Scientist: The target is a response regulator transcription factor from Micromonospora.

Target sequence: MIRSAAEILADVNGDTPRRPEPARPTLDPIDRYVLALLADGHTYTAIGRRIGKSKSATTMHLARLYKRLGARNAAHAVAITIRAGLLPAPDPGADQQ

Starting binder: SEEEIERIALESVVIDFPIDDEADPQDAIDWIQVMYEDESPELVARLKRRGAEEHRRMQARRRAEKAAAAA

Backbone model:
């Protein structure tokens, strides 16, 4: 479909697409945290330690998360999350002086 | 295609389950079950077998290489 001038102008102004997006997965705080850890290169074992899960439980959690995102693996999941604007930006830190 | 799905699955197992001494092929098997549960049962069974075999083979080789380098 050819986009109208109004749709093009809204896009240029950074407005969201007029058409509703397809249903996409919601990310609870744990999932966002896990994806941030993946983006930083943490292993499944390290992630499990931080979220209080065994390696096996972490593995299944991440597989379910990837499936909800339509991701094939950790790298793809991180890319999808960043493109959707769901991965938090790094904070400067509390120890700025 | 099923061949492309298999290739992607095997590559993804290697990416997500780094080859190290602590890796357990059962983790890859469980991951495949969840990731590909919507595919045919025959394909899922094949992915589990092939993924676990490939991951185990690569781990054994990597483990031997790490042991040799540390010696």

Colleague: All the structures and binding effects discussed here are inferred by computation, not measured.

Scientist: The first trial makes F17M, E37K and D38N. Binder F17 rests against target Y44 and T59, while binder E37 and D38 form salt bridges with target K67. What happens?

Colleague: The modelled interaction gets much weaker, and no reliable binding arrangement emerges. Replacing the acids beside a lysine, one with a positive charge, is a plausible cause, though losing the aromatic ring may also matter.

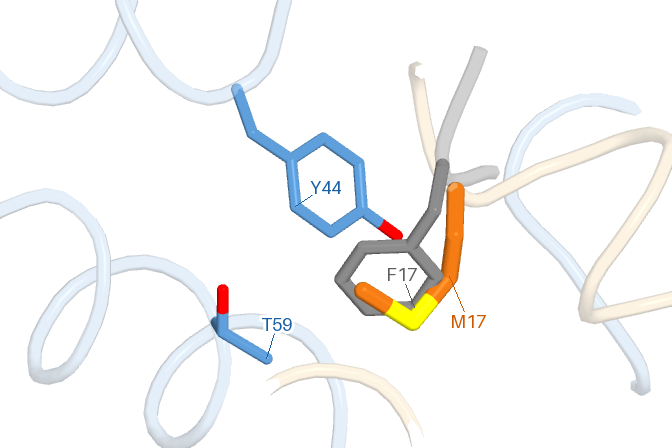
F17M near target Y44 and T59, with the old side chain gray, the new one orange and target residues blue. These views use one predicted model apiece and draw its polar contacts as dashes; only those that persist from model to model count as bonds in the text.

Scientist: What about Q33D with E37S? Q33, on binder helix 2, has no lasting target contact, and E37, in the loop after it, pairs with target K67.

Colleague: The calculation strongly disfavors this pair and cannot place the binder with confidence. Serine cannot make the salt bridge, and aspartate tends to destabilize helices, so either could contribute.

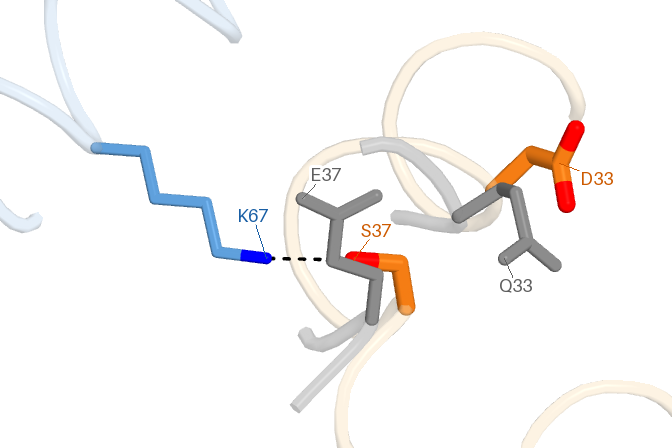
E37S and Q33D, shown with target K67.

Scientist: Next come D16E and F17Y, on binder helix 1. D16 sits against target Y44, N73 and A74, hydrogen bonding to Y44 and the A74 backbone. F17 touches target Y44 and T59. How do they fare?

Colleague: The modelled interaction is far weaker, with no dependable pose. Both mutations are conservative, but an extra methylene or hydroxyl may not fit a closely packed site.

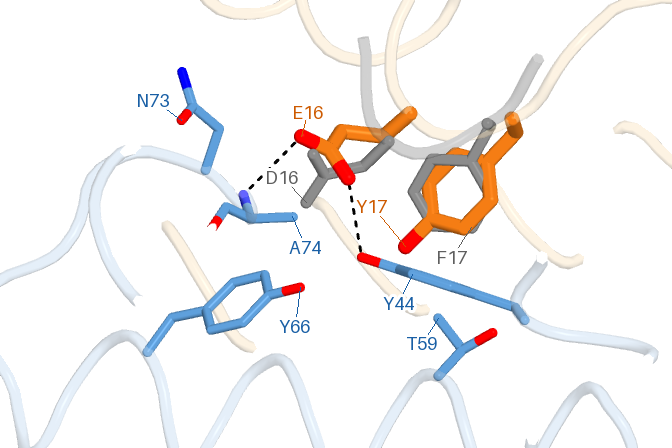
D16E and F17Y with target Y44, T59, Y66, N73 and A74.

Scientist: And E37R alone, at the binder glutamate that pairs with target K67?

Colleague: It is disfavored by the calculation, which leaves the binder's placement uncertain. Arginine presumably turns attraction to the lysine into repulsion. As a single mutation, it is direct evidence that this position matters.

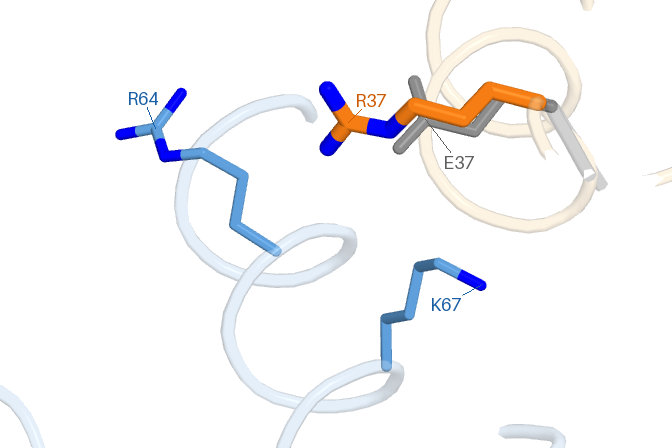
E37R with target R64 and K67.

Scientist: Suppose we combine I15N, P25A and E37S. Binder I15 leans on target N73, binder P25 makes no consistent contact, and binder E37 has its bridge to target K67.

Colleague: The modelled interaction weakens, and again no pose is convincing. Both a nonpolar contact and a charge pair are at stake, so the cost cannot be assigned to one mutation.

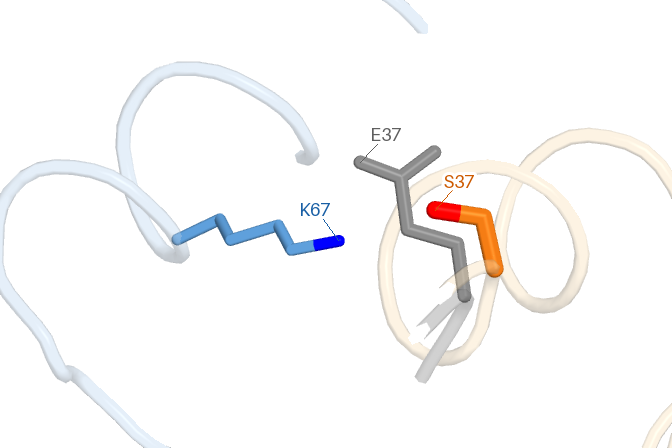
E37S, shown with target K67.

Scientist: What does E22H do? Binder E22 lies in the loop between helices 1 and 2 and only grazes target K55.

Colleague: The modelled interaction gets stronger, and this becomes the parent sequence. H22 packs against target Y44 and K55. Its binder neighbor D21 now touches target T43 and hydrogen bonds to the backbone of Y44 and T45. The ring seems to seat the loop where the aspartate can reach those groups.

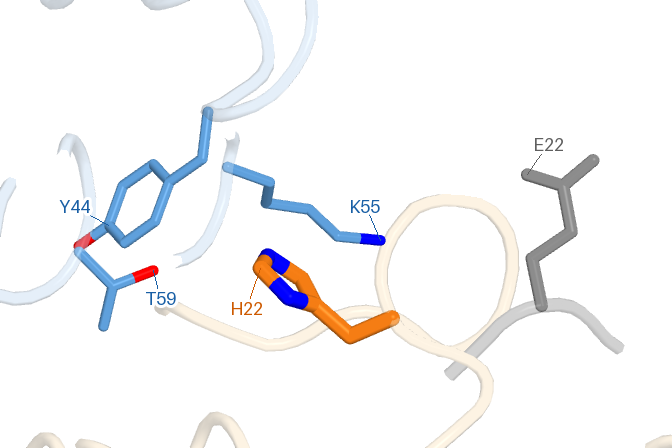
E22H with target Y44, K55 and T59.

Scientist: Now take H22L and D38E. Binder H22 lies against target Y44 and K55, and binder D38 bridges to target K67. What is predicted?

Colleague: A much weaker interaction. L22 keeps the K55 contact but loses Y44, and binder D21 loses its bonds to the target backbone. E38 only brushes K67, suggesting that charge is not enough without the right reach.

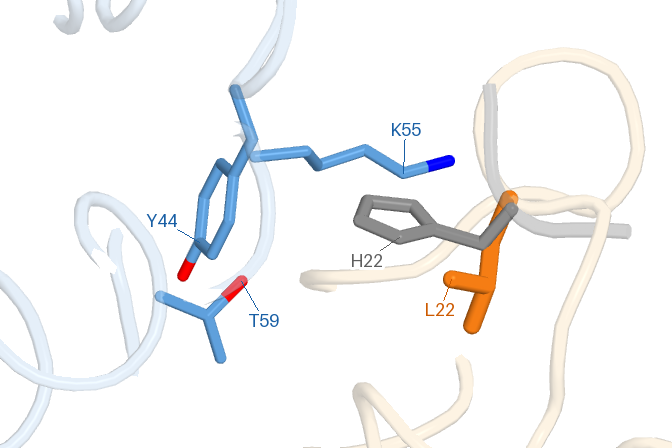
H22L with target Y44, K55 and T59.

Scientist: What about D38N by itself, at that same bridge to target K67?

Colleague: The calculation disfavors it heavily. N38 holds no stable target contact. Binder D27 gains packing against target K55, but binder D21 loses its hydrogen bonds to target Y44 and T45. Asparagine is nearly the shape of aspartate, so the missing charge is the likely cause.

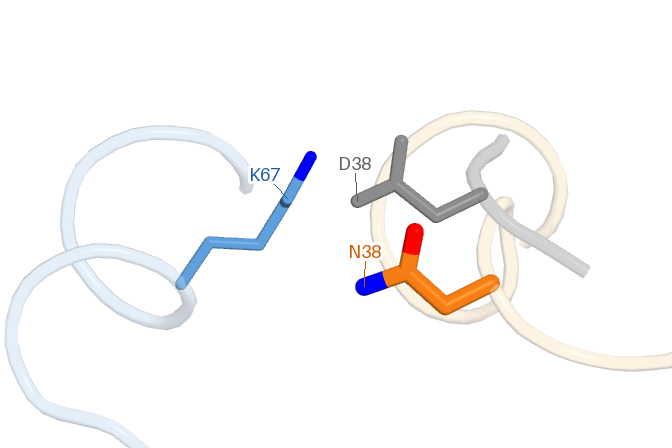
D38N, shown with target K67.

Scientist: The next trial pairs H22E with H55F. Binder H22 contacts target Y44 and K55, while binder H55, on helix 3, has no regular contact. How does it go?

Colleague: The modelled interaction gets weaker. E22 just skims target T45 and K55, and binder F55 makes no lasting contact. Binder D21 loses hydrogen bonds to target Y44, T45 and K55. This fits the idea that histidine positions the loop, though H55F is not tested separately.

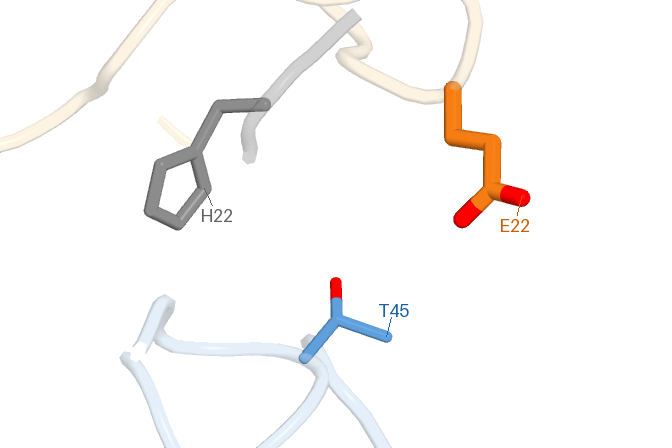
H22E, shown with target T45.

Scientist: And E37Q with D38W, replacing both binder acids that pair with target K67?

Colleague: They are strongly disfavored by the calculation, and no trustworthy pose remains. Neither replacement can form a salt bridge, and tryptophan may also be too bulky here.

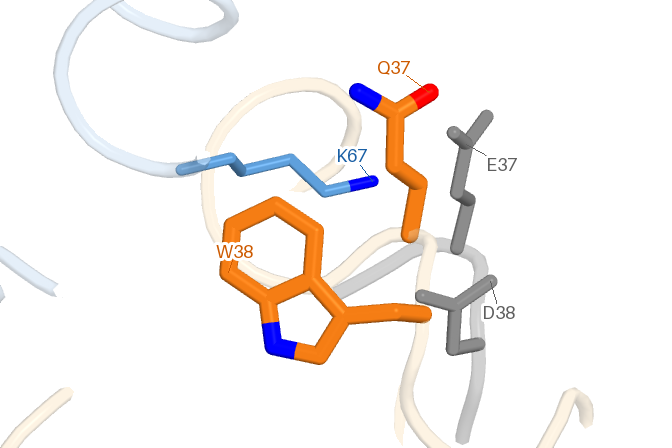
D38W and E37Q, shown with target K67.

Scientist: Consider P18G, I19N and W31F. Binder loop residues P18 and I19 have no persistent target contacts. W31, on binder helix 2, packs against target T59, A63 and Y66. What follows?

Colleague: The calculation favors this set, so all three mutations enter the parent sequence. F31 keeps the Y66 contact, G18 stays clear of the target, and N19 lightly touches target T43. Binder D20 takes over packing on T43 from D21 and hydrogen bonds to target T45. Binder D21 also loses its bond to the Y44 backbone, and binder F17 leaves target T59. A more flexible loop may settle better, but no mutation can be credited alone.

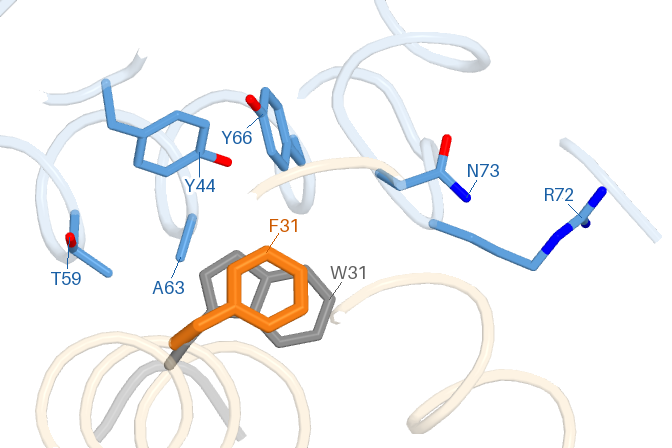
W31F with target Y44, T59, A63, Y66, R72 and N73.

Scientist: How about S12M, F17M and D27E? Binder S12, on helix 1, hydrogen bonds to target N73 and the R72 backbone. Binder F17 touches target Y44, and binder D27, on helix 2, forms a salt bridge with target K55.

Colleague: The modelled interaction weakens sharply, and the binder has no well-defined placement. Methionine may crowd the serine's site or poorly replace the ring, and glutamate may overshoot the lysine. The trial cannot distinguish these.

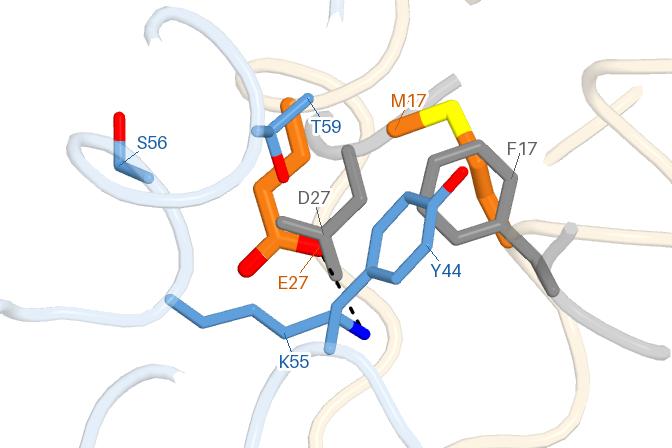
D27E and F17M with target Y44, K55, S56 and T59.

Scientist: What does M35V do? M35, on binder helix 2, reaches target A63, Y66, K67 and R72.

Colleague: It weakens the modelled interaction. V35 reaches only A63, and the backbone of binder V34 loses a hydrogen bond to target K67. Valine is probably too short to fill the space that methionine spans.

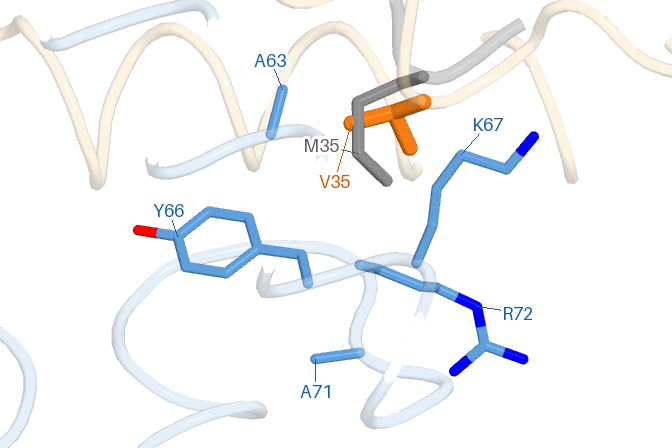
M35V with target A63, Y66, K67, A71 and R72.

Scientist: Then S12N with E37Q? Binder S12 bonds to target R72 and N73, and binder E37 pairs with target K67.

Colleague: This variant is disfavored by the calculation. N12 preserves the hydrogen bonds, but Q37 scarcely meets K67. Binder I8 loses contact with target R72, while binder F31 gains target T59. The lost charge is a likely cost, and the larger residue at 12 may also displace helix 1.

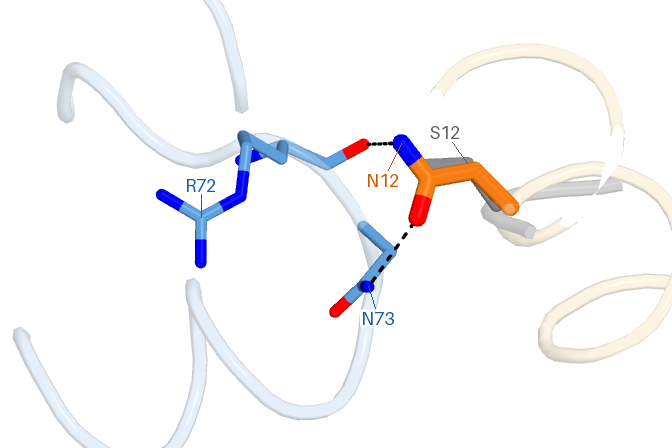
S12N with target R72 and N73.

Scientist: What happens with F17P and E37D? Binder F17 lies against target Y44, and binder E37 bridges to target K67.

Colleague: The modelled interaction becomes far weaker. D37 keeps the salt bridge, but P17 has no sustained target contact. Binder S12 loses target N73 and binder H22 loses target T45, although binder F31 gains target A63. Proline is the likelier culprit, since it removes the aromatic ring and may distort the end of helix 1.

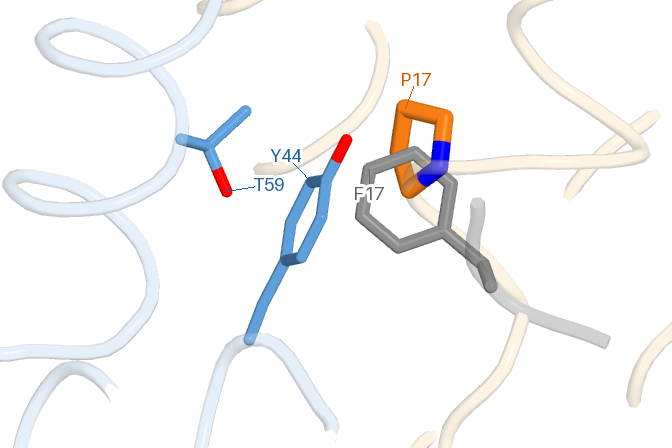
F17P with target Y44 and T59.

Scientist: Now S12A with H55F. Binder S12 hydrogen bonds to target N73 and the R72 backbone, and binder H55 has no regular target contact. What is the result?

Colleague: The modelled interaction strengthens, and both mutations join the parent sequence. A12 gives up the hydrogen bonds but still packs on N73, and binder F31 gains target A63. Binder F55 still makes no lasting contact. The contacts do not readily explain the gain. Alanine may stabilize helix 1, or phenylalanine may help the binder's own fold.

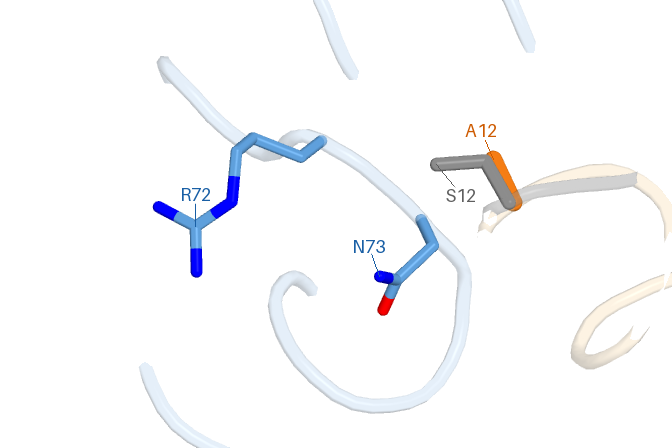
S12A with target R72 and N73.

Scientist: And I15L, F31A and E37R? Binder I15 touches target N73, binder F31 rests on target T59, A63 and Y66, and binder E37 pairs with target K67.

Colleague: The calculation disfavors them by a wide margin and finds no reliable pose. E37R is already disfavored alone, and alanine would probably leave a gap where the ring sits. The effect of I15L is unresolved.

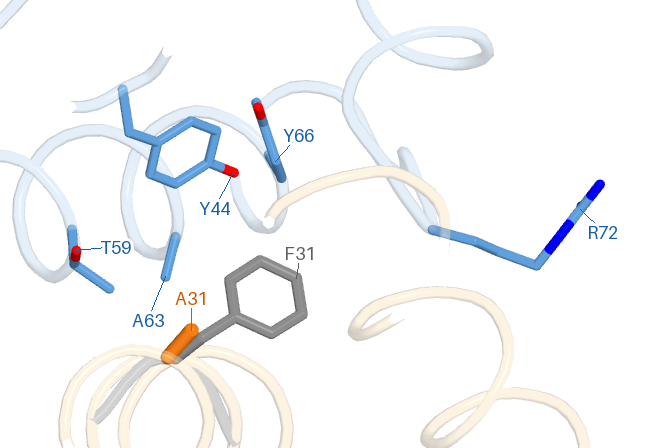
F31A with target Y44, T59, A63, Y66 and R72.

Scientist: Which design comes out best overall?

Colleague: The one carrying S12A, P18G, I19N, E22H, W31F and H55F. Its modelled interaction is much stronger than that of the starting binder, and its interface is predicted with confidence.

Final sequence: SEEEIERIALEAVVIDFGNDDHADPQDAIDFIQVMYEDESPELVARLKRRGAEEFRRMQARRRAEKAAAAA

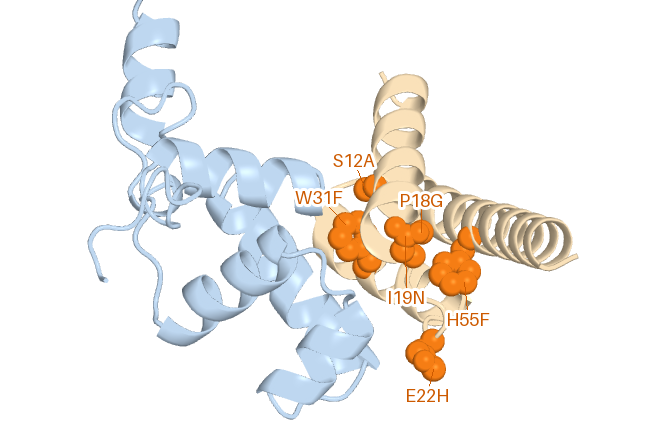
The final complex, with the target pale blue, the binder pale orange and side chains that differ from the start as orange spheres.

Scientist: So what does this target want from a binder?

Colleague: The predictions favor acids facing its lysines: binder E37 and D38 at target K67, and binder D24 and D27 at target K55. Between these, they favor nonpolar packing from binder F31, V34 and M35 on the target helix bearing A63 and Y66, with a ring at 31 and a long side chain at 35.

On binder helix 1, I8, a small residue at 12 and I15 meet target R72 and N73. Binder D16 hydrogen bonds to target Y44 and A74, and binder F17 packs on Y44. In the binder loop, the predictions favor histidine at 22 and a nearby aspartate, here D20, bonding to the target backbone at Y44 and T45.

They argue against neutralizing or reversing the charges facing target K67, or shortening binder M35. Lengthening the binder's interface aspartates, enlarging residue 12, replacing F17 and removing the ring at 31 also look unfavorable, though that evidence comes only from combined mutations.